User: Which surface does this antibody Fv cover on its target, an ABM domain-containing protein from Cupriavidus?

Target: MIKEIAQITIKPGMDKQFEHGVSQATPLFLRSHGCHGVQLFRSIEQPDQYTLVVDWETVDDHMVLFRESPEFQQWRGLVAETFAAPPHVHHESKVL

Starting Fv: VH: EVTLKESGPALVKPTQTLTLTCTFSGFSLSTSLVSVGWIRQPPGKALEWLANIHYRDYKRYNPSLKNRLTISKDTSKNQVVLTMTNMDPVDTATYYCARIPRYIFDVWGQGTMVTVSS VL: DIQMTQSPSSLSASVGDRVTITCLASEDIAFELAWYQQKPGKAPKLLIYATIYLQSGVPSRFSGSGSGTDYTLTISSLQPEDFATYYCQQYFRYPPTFGGGTKVEIK

Predicted starting complex, target first:
Amino acid sequence: MIKEIAQITIKPGMDKQFEHGVSQATPLFLRSHGCHGVQLFRSIEQPDQYTLVVDWETVDDHMVLFRESPEFQQWRGLVAETFAAPPHVHHESKVL
Amino acid sequence: EVTLKESGPALVKPTQTLTLTCTFSGFSLSTSLVSVGWIRQPPGKALEWLANIHYRDYKRYNPSLKNRLTISKDTSKNQVVLTMTNMDPVDTATYYCARIPRYIFDVWGQGTMVTVSS
Amino acid sequence: DIQMTQSPSSLSASVGDRVTITCLASEDIAFELAWYQQKPGKAPKLLIYATIYLQSGVPSRFSGSGSGTDYTLTISSLQPEDFATYYCQQYFRYPPTFGGGTKVEIK
């Protein structure tokens, strides 16, 4: 089990549109092979910045299977307009 | 240092099958997120992607050519092999292999020119 | 397939000029765009990925910008070693596709 960590910066005034888009996209993630959860966090210090955390069984479930799926295209169709900059994406293992 | 080198015939007759080998060093197809792929460039023209192969043997082909292409790997030899059937003079191009971390072509081989003529 | 339309197809410029090359995608590619430089007789070299990030070893005079369908490569002060053909490439969706190229010639 690993975590996708996506750090996303949103255009001014588009935070509600982005949050709604993530809510609509949650089923797309959860029905994808190896996905076990989706959480969205908003930075307190920099409210235009969010962290999306997705639980995957493997990195390849995210970076190959999901990334190349119709669900990924739908996900980006829901939110890409709101992005102020390219998302920064990496993967982490839980150790505690 | 990451390097890739293409090898194969310089001349192929129409209808024959082209086999190209990419031999690489400085990395292994044993890591996730790394693929090796093939791109061609006809003389004086734009680049065209052909195929990719991933460490876990996920394969992708250009849809316009998918019935003609086969990609395979030999991880123990650090090799990737592309075959392309039914060659035609319009397939005359320089053929490149490249390393693909996260969907971009970050290191390219020097390329090999393949001419298709009778 | 996502079509990449690159303009201009060629340009002539002097050393020290600011050069701008544009790339138009047929649909939103959400910043998933790379730029390559190709000198005559050589393989392409990756310059920029994710619209704005310079590959290691690429001079800071190169920069990228854009969003949605419209993307730009800028060379802030053209150097003699910069005359080459430049290609954009989307990697948002398979198949990855390239622009037709922009040839930069020294005047």

Advisor: It covers a mostly helical patch, where hydrophobic V59, M63, V64, L65 and F72 lie among charged D60, R67, E68 and R76, plus a loop spanning F83 to P86. All structures and binding effects here are computed, not measured. Target residues have no prefix, while H: and L: mark the binder's heavy and light chains, each numbered sequentially.

User: H:Y58 in CDR-H2 rests against V64 and L65. Summarise what H:Y58I does to binding.

Advisor: Predicted binding is greatly reduced, and the mutant has no reliable pose. Isoleucine is hydrophobic too, but may lack the ring's reach and flat face.

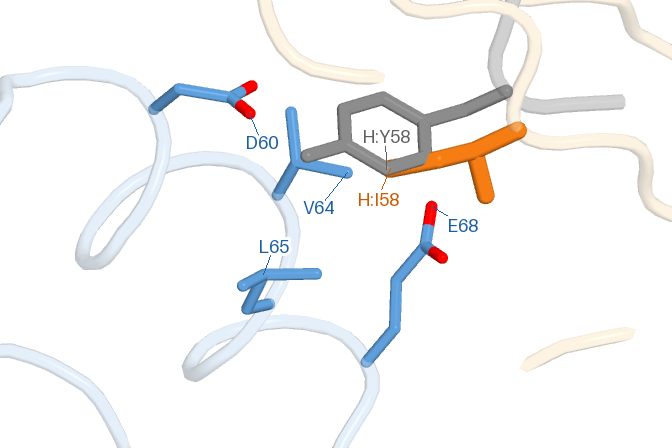
H:Y58I, with the old side chain gray, the new one orange, and target D60, V64, L65 and E68 blue. Here and below, any dashes link polar atoms that lie close in one sampled model; only those that persist from model to model count as bonds in the text.

User: H:R60 in CDR-H2 forms a salt bridge with E68. True or false: H:R60N changes binding very little.

Advisor: False; modelled binding deteriorates sharply. No dependable pose emerges, plausibly because short, neutral asparagine cannot replace the charge pair.

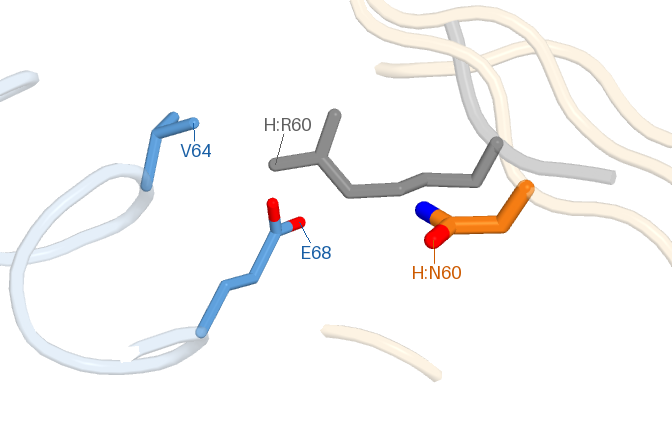
H:R60N with target V64 and E68.

User: H:Y103 in CDR-H3 hydrogen-bonds to the M63 backbone and lies against M63 and R67. Would H:Y103G hold the target more firmly?

Advisor: No, far less firmly, by prediction. The mutant's placement is uncertain, but losing the whole side chain probably leaves a gap in the interface.

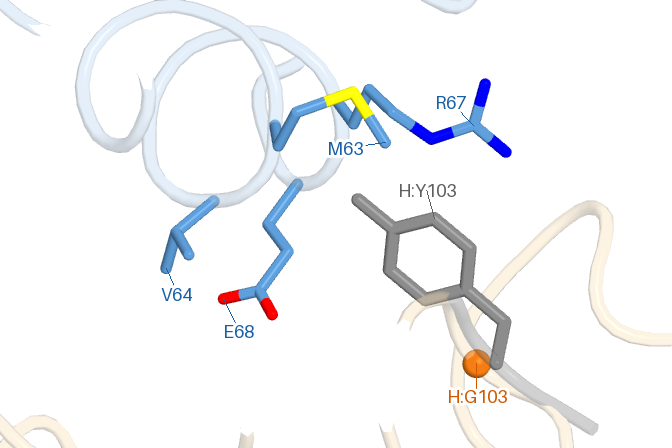
H:Y103G with target M63, V64, R67 and E68.

User: L:F31 in CDR-L1 covers F83, A85 and P86. Does L:F31S compromise recognition?

Advisor: Yes, predicted recognition is severely compromised, with no trustworthy pose. Small, polar serine is presumably a poor partner for this nonpolar loop.

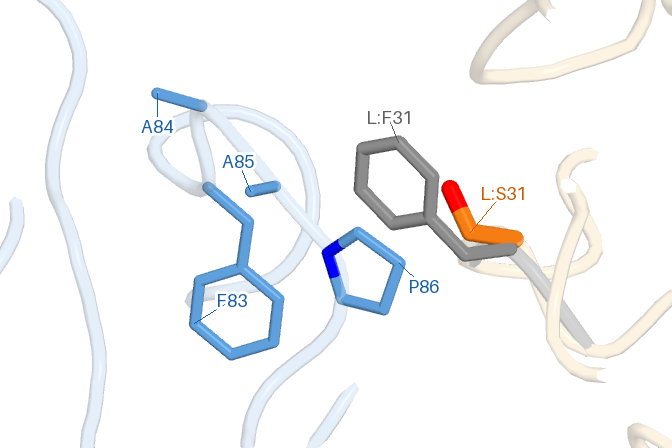
L:F31S laid onto the earlier design's pose, with target F83, A84, A85 and P86.

User: Is H:Y58R, replacing the ring against V64 and L65, deleterious?

Advisor: Yes, it is predicted to be deleterious. Arginine still touches both residues, but L:Y91 and L:F92 lose their backbone hydrogen bonds to R67. Its flexible stem may mimic the ring only partly, letting the Fv shift.

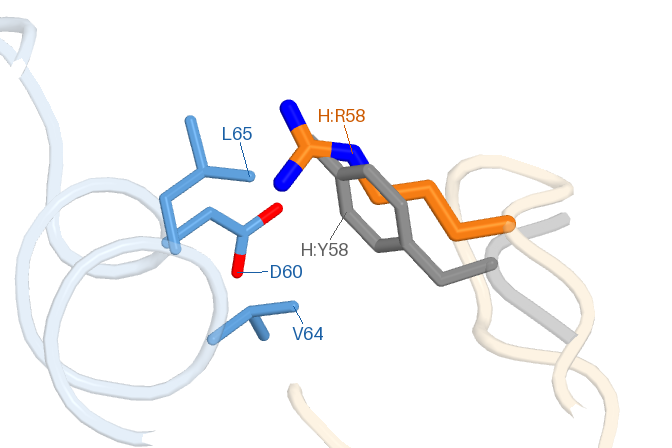
H:Y58R with target D60, V64 and L65.

User: Summarise the effect of L:F31G, at the position covering F83, A85 and P86.

Advisor: Computed binding is greatly reduced, and the complex cannot be placed reliably. Like serine, glycine suggests that this loop needs a large nonpolar partner.

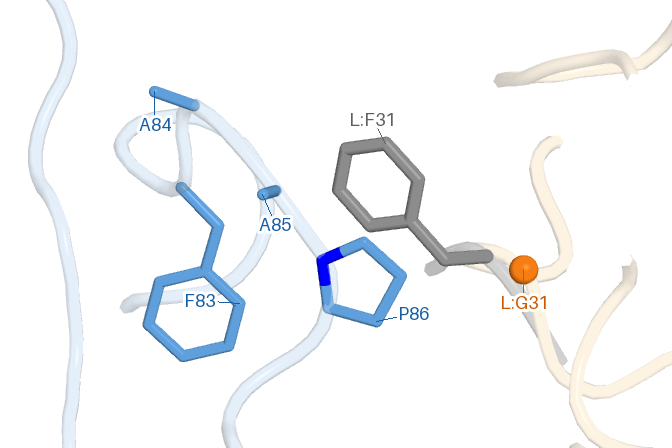
L:F31G with target F83, A84, A85 and P86.

User: True or false: H:Y58G, removing the side chain against V64 and L65, changes binding very little.

Advisor: False; predicted binding deteriorates greatly, leaving no credible pose. With isoleucine, arginine and glycine all behind tyrosine, the ring's shape seems to matter.

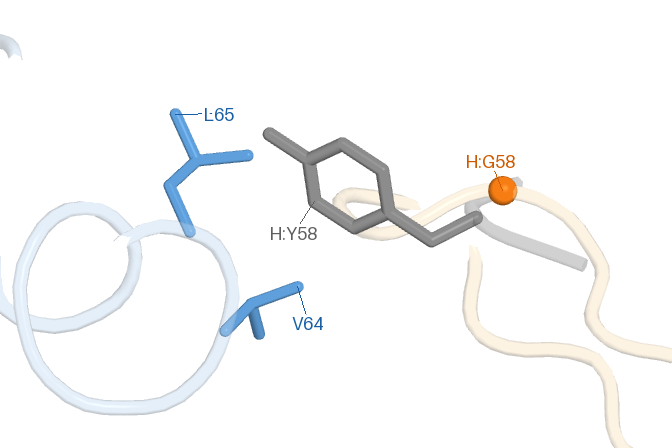
H:Y58G laid onto the earlier design's pose, with target V64 and L65.

User: H:R102 in CDR-H3 leans on M63. Would H:R102D give a firmer hold?

Advisor: No, the expected hold is much weaker. There is no dependable pose to inspect, but aspartate may be too short and polar to cover methionine, and it reverses the charge.

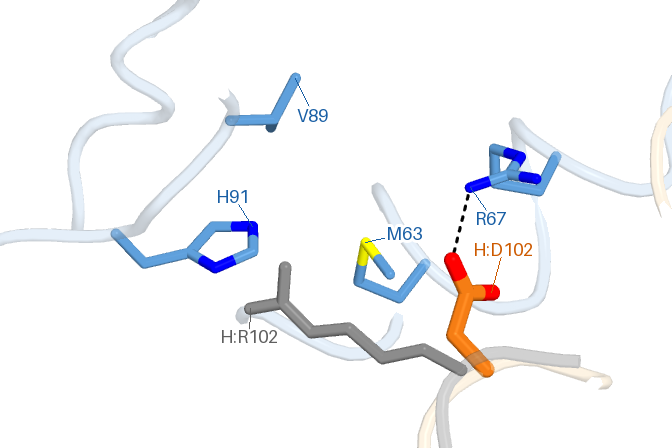
H:R102D with target M63, R67, V89 and H91.

User: L:E32 in CDR-L1 forms salt bridges with R67 and R76, and L:Y91 in CDR-L3 makes a backbone hydrogen bond to R67. Does L:E32D+L:Y91S compromise recognition?

Advisor: Yes, severely, according to the prediction. The bridges and the hydrogen bond all persist, so the contacts do not explain the drop, and neither substitution can be blamed alone.

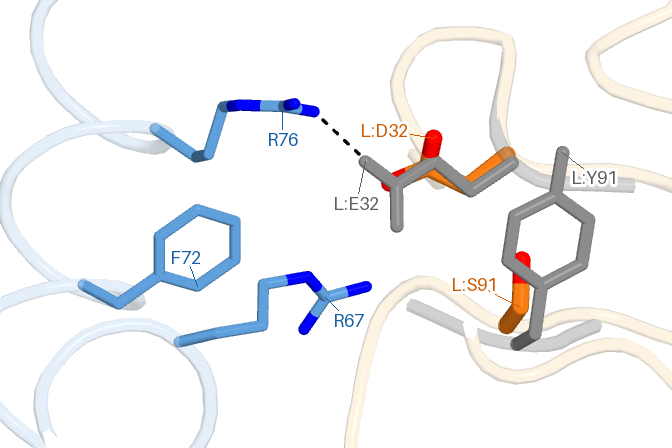
L:E32D+L:Y91S with target R67, F72 and R76.

User: H:R56 in CDR-H2 forms a salt bridge with D60. Is H:R56S deleterious?

Advisor: Yes, highly deleterious to modelled binding. The pose is uncertain, and the missing positive charge beside D60 is a likely cause. The starting design remains the running best.

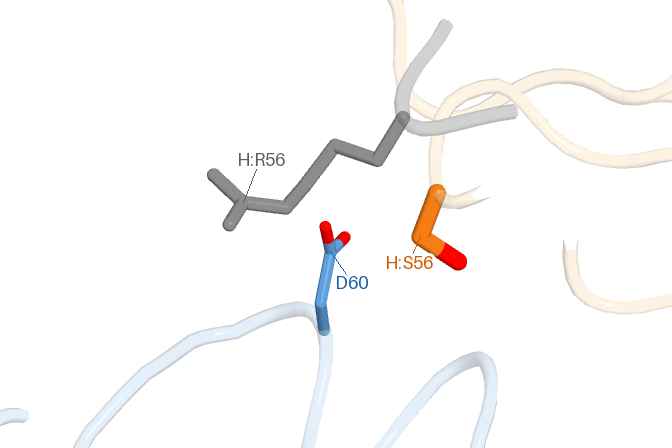
H:R56S with target D60.

User: L:F92 in CDR-L3 touches F72, Q73 and R76 and makes a backbone hydrogen bond to R67. Summarise the consequence of L:F92L.

Advisor: Predicted binding is enhanced, and this mutant becomes the running best. The ring's packing disappears, but the backbone now bonds to Q73 as well as R67. A smaller side chain may let the loop settle closer to the target.

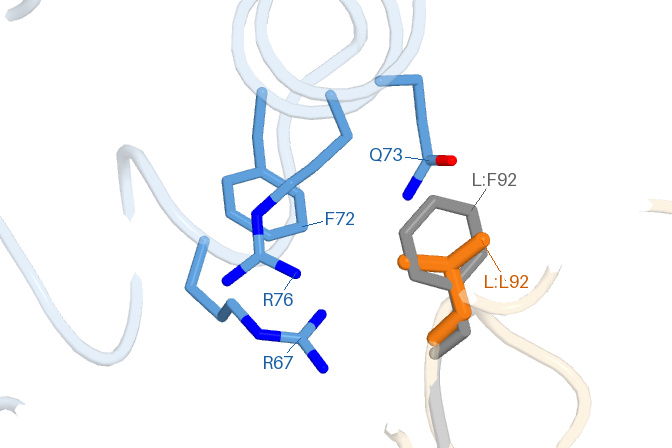
L:F92L with target R67, F72, Q73 and R76.

User: True or false: compared with the running best, whose L:L92 backbone bonds to R67 and Q73, L:L92Y changes binding very little.

Advisor: False; computed binding deteriorates, so leucine stays. Tyrosine keeps the R67 bond, touches Q73 and R76, and hydrogen-bonds to Q73, though no longer through its backbone. Both aromatic residues may obstruct that backbone approach.

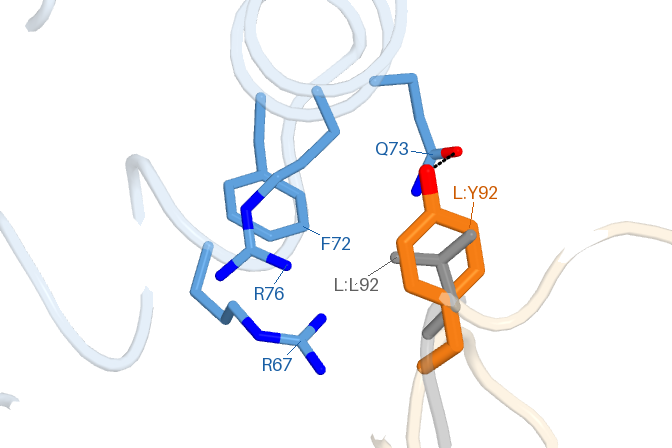
L:L92Y with target R67, F72, Q73 and R76.

User: L:P96 in CDR-L3 has no lasting contact with the target. Would L:P96W make the binder hold on more firmly?

Advisor: Yes, more firmly in the prediction, and it joins the running best. Tryptophan makes no consistent target contact either, and H:L33 loses its contact with V59, so the contacts do not explain the gain. An effect on loop shape or chain pairing is possible.

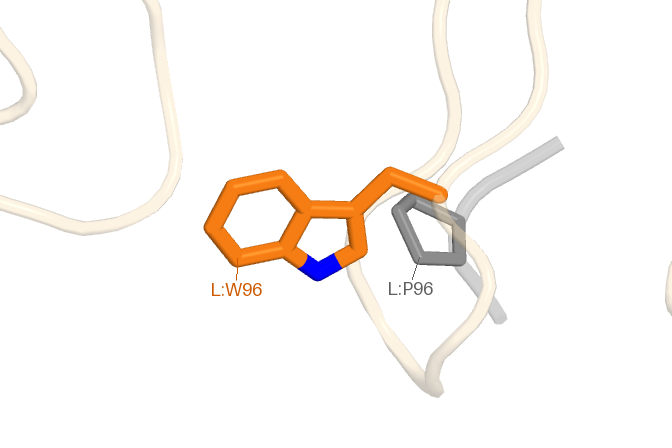
L:P96W, with no target residue close enough to be drawn.

User: Does H:R56K, at the salt bridge with D60, compromise recognition?

Advisor: No, predicted recognition is essentially unaffected. Lysine keeps the bridge, which, set beside the serine result, suggests that positive charge is what counts. The running best retains arginine.

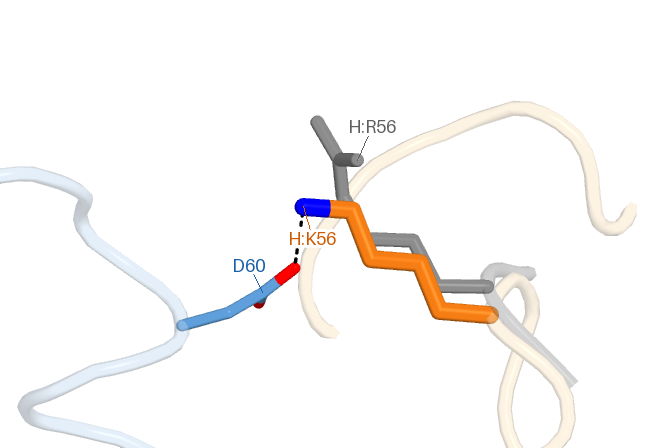
H:R56K with target D60.

User: In the running best, H:Y55 in CDR-H2 touches and hydrogen-bonds to D60, while L:Y94 in CDR-L3 rests on E68. Is H:Y55R+L:Y94L deleterious?

Advisor: No; it is predicted to be advantageous, and both substitutions are carried forward. H:R55 forms a salt bridge with D60, and L:L94 still rests on E68. The added charge pair may help, but neither substitution is tested alone, so the credit belongs to them jointly.

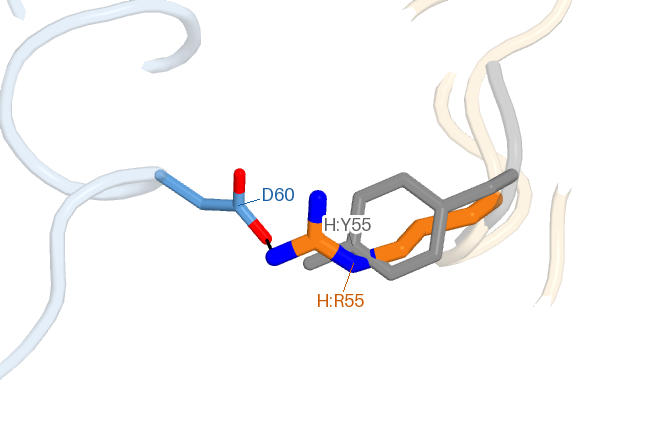
H:Y55R with target D60.

User: Summarise the effect of H:Y103K, replacing the tyrosine that lies against M63 and R67 and bonds to the M63 backbone.

Advisor: Modelled binding is greatly reduced, so tyrosine stays. Lysine keeps the M63 hydrogen bond but trades the ring's packing for contact and a salt bridge with E68. Elsewhere, H:L33 regains V59 and L:L92 touches F72, while L:F31 loses its contact with A84, and L:Y91 and L:L92 lose their backbone bonds to R67. Together with the glycine mutant, this suggests that the ring seats the interface in a way a new charge pair cannot.

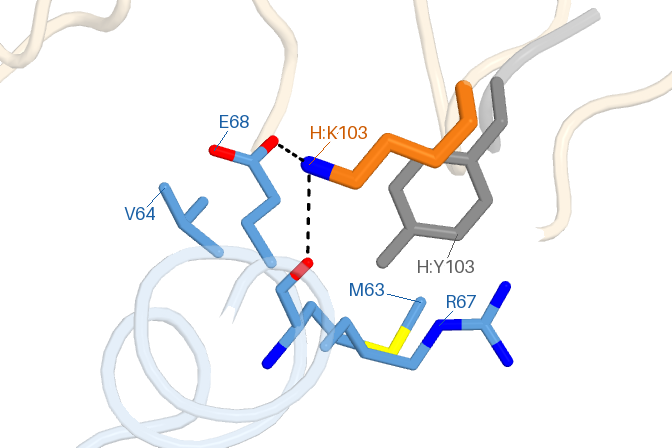
H:Y103K with target M63, V64, R67 and E68.

User: H:S32 in CDR-H1 makes no persistent target contact, and H:R56 touches D60 and pairs with its charge. True or false: H:S32V+H:R56K changes binding very little.

Advisor: True, by prediction, so the running best is unchanged. H:V32 and H:L33 both gain contact with V59, and lysine preserves the D60 interactions. Extra coverage of V59 appears to add little.

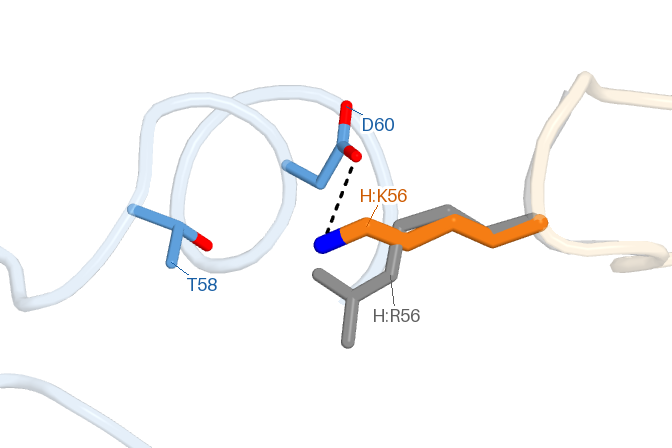
H:R56K with target T58 and D60.

User: Which design is best overall?

Advisor: It carries H:Y55R+L:F92L+L:Y94L+L:P96W. It is predicted to bind far better than the start, with a confidently modelled interface.

Final Fv: VH: EVTLKESGPALVKPTQTLTLTCTFSGFSLSTSLVSVGWIRQPPGKALEWLANIHRRDYKRYNPSLKNRLTISKDTSKNQVVLTMTNMDPVDTATYYCARIPRYIFDVWGQGTMVTVSS VL: DIQMTQSPSSLSASVGDRVTITCLASEDIAFELAWYQQKPGKAPKLLIYATIYLQSGVPSRFSGSGSGTDYTLTISSLQPEDFATYYCQQYLRLPWTFGGGTKVEIK

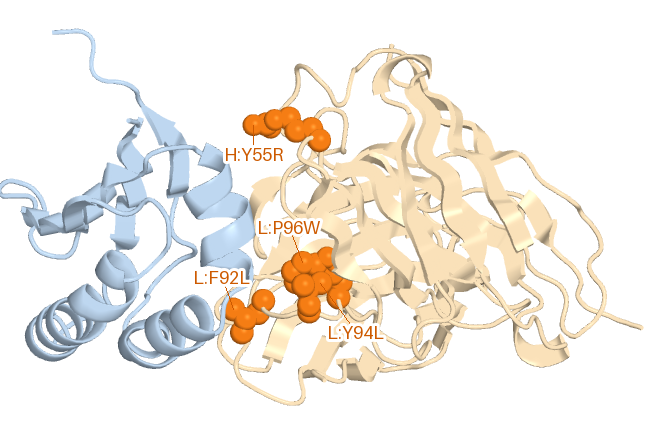
The whole final complex, with the target pale blue, the binder pale orange, and side chains that differ from the start as orange spheres.

User: What does this target want from a binder?

Advisor: The predictions favor long, positive side chains facing its acidic residues: arginine or lysine at H:56 for D60, and H:R60 for E68. H:R55 also pairs with D60, though its benefit is seen only together with L:L94.

They favor aromatic rings on the nonpolar surfaces: H:Y58 on V64 and L65, H:Y103 on M63 and the stem of R67, and L:F31 on the loop from F83 to P86. H:R102 is worth keeping too, as it touches M63 and, in the final design, bonds to the V89 backbone.

Around R67 and R76, they favor keeping L:E32 with L:Y91, and leucine at L:92, where the backbone bonds to R67 and Q73. Tryptophan is preferred to proline at L:96, apparently for indirect reasons.

They argue against replacing the rings at H:58, H:103 and L:31, removing or reversing the positive charges at H:56, H:60 and H:102, shortening L:E32 and L:Y91 together, or placing phenylalanine or tyrosine at L:92.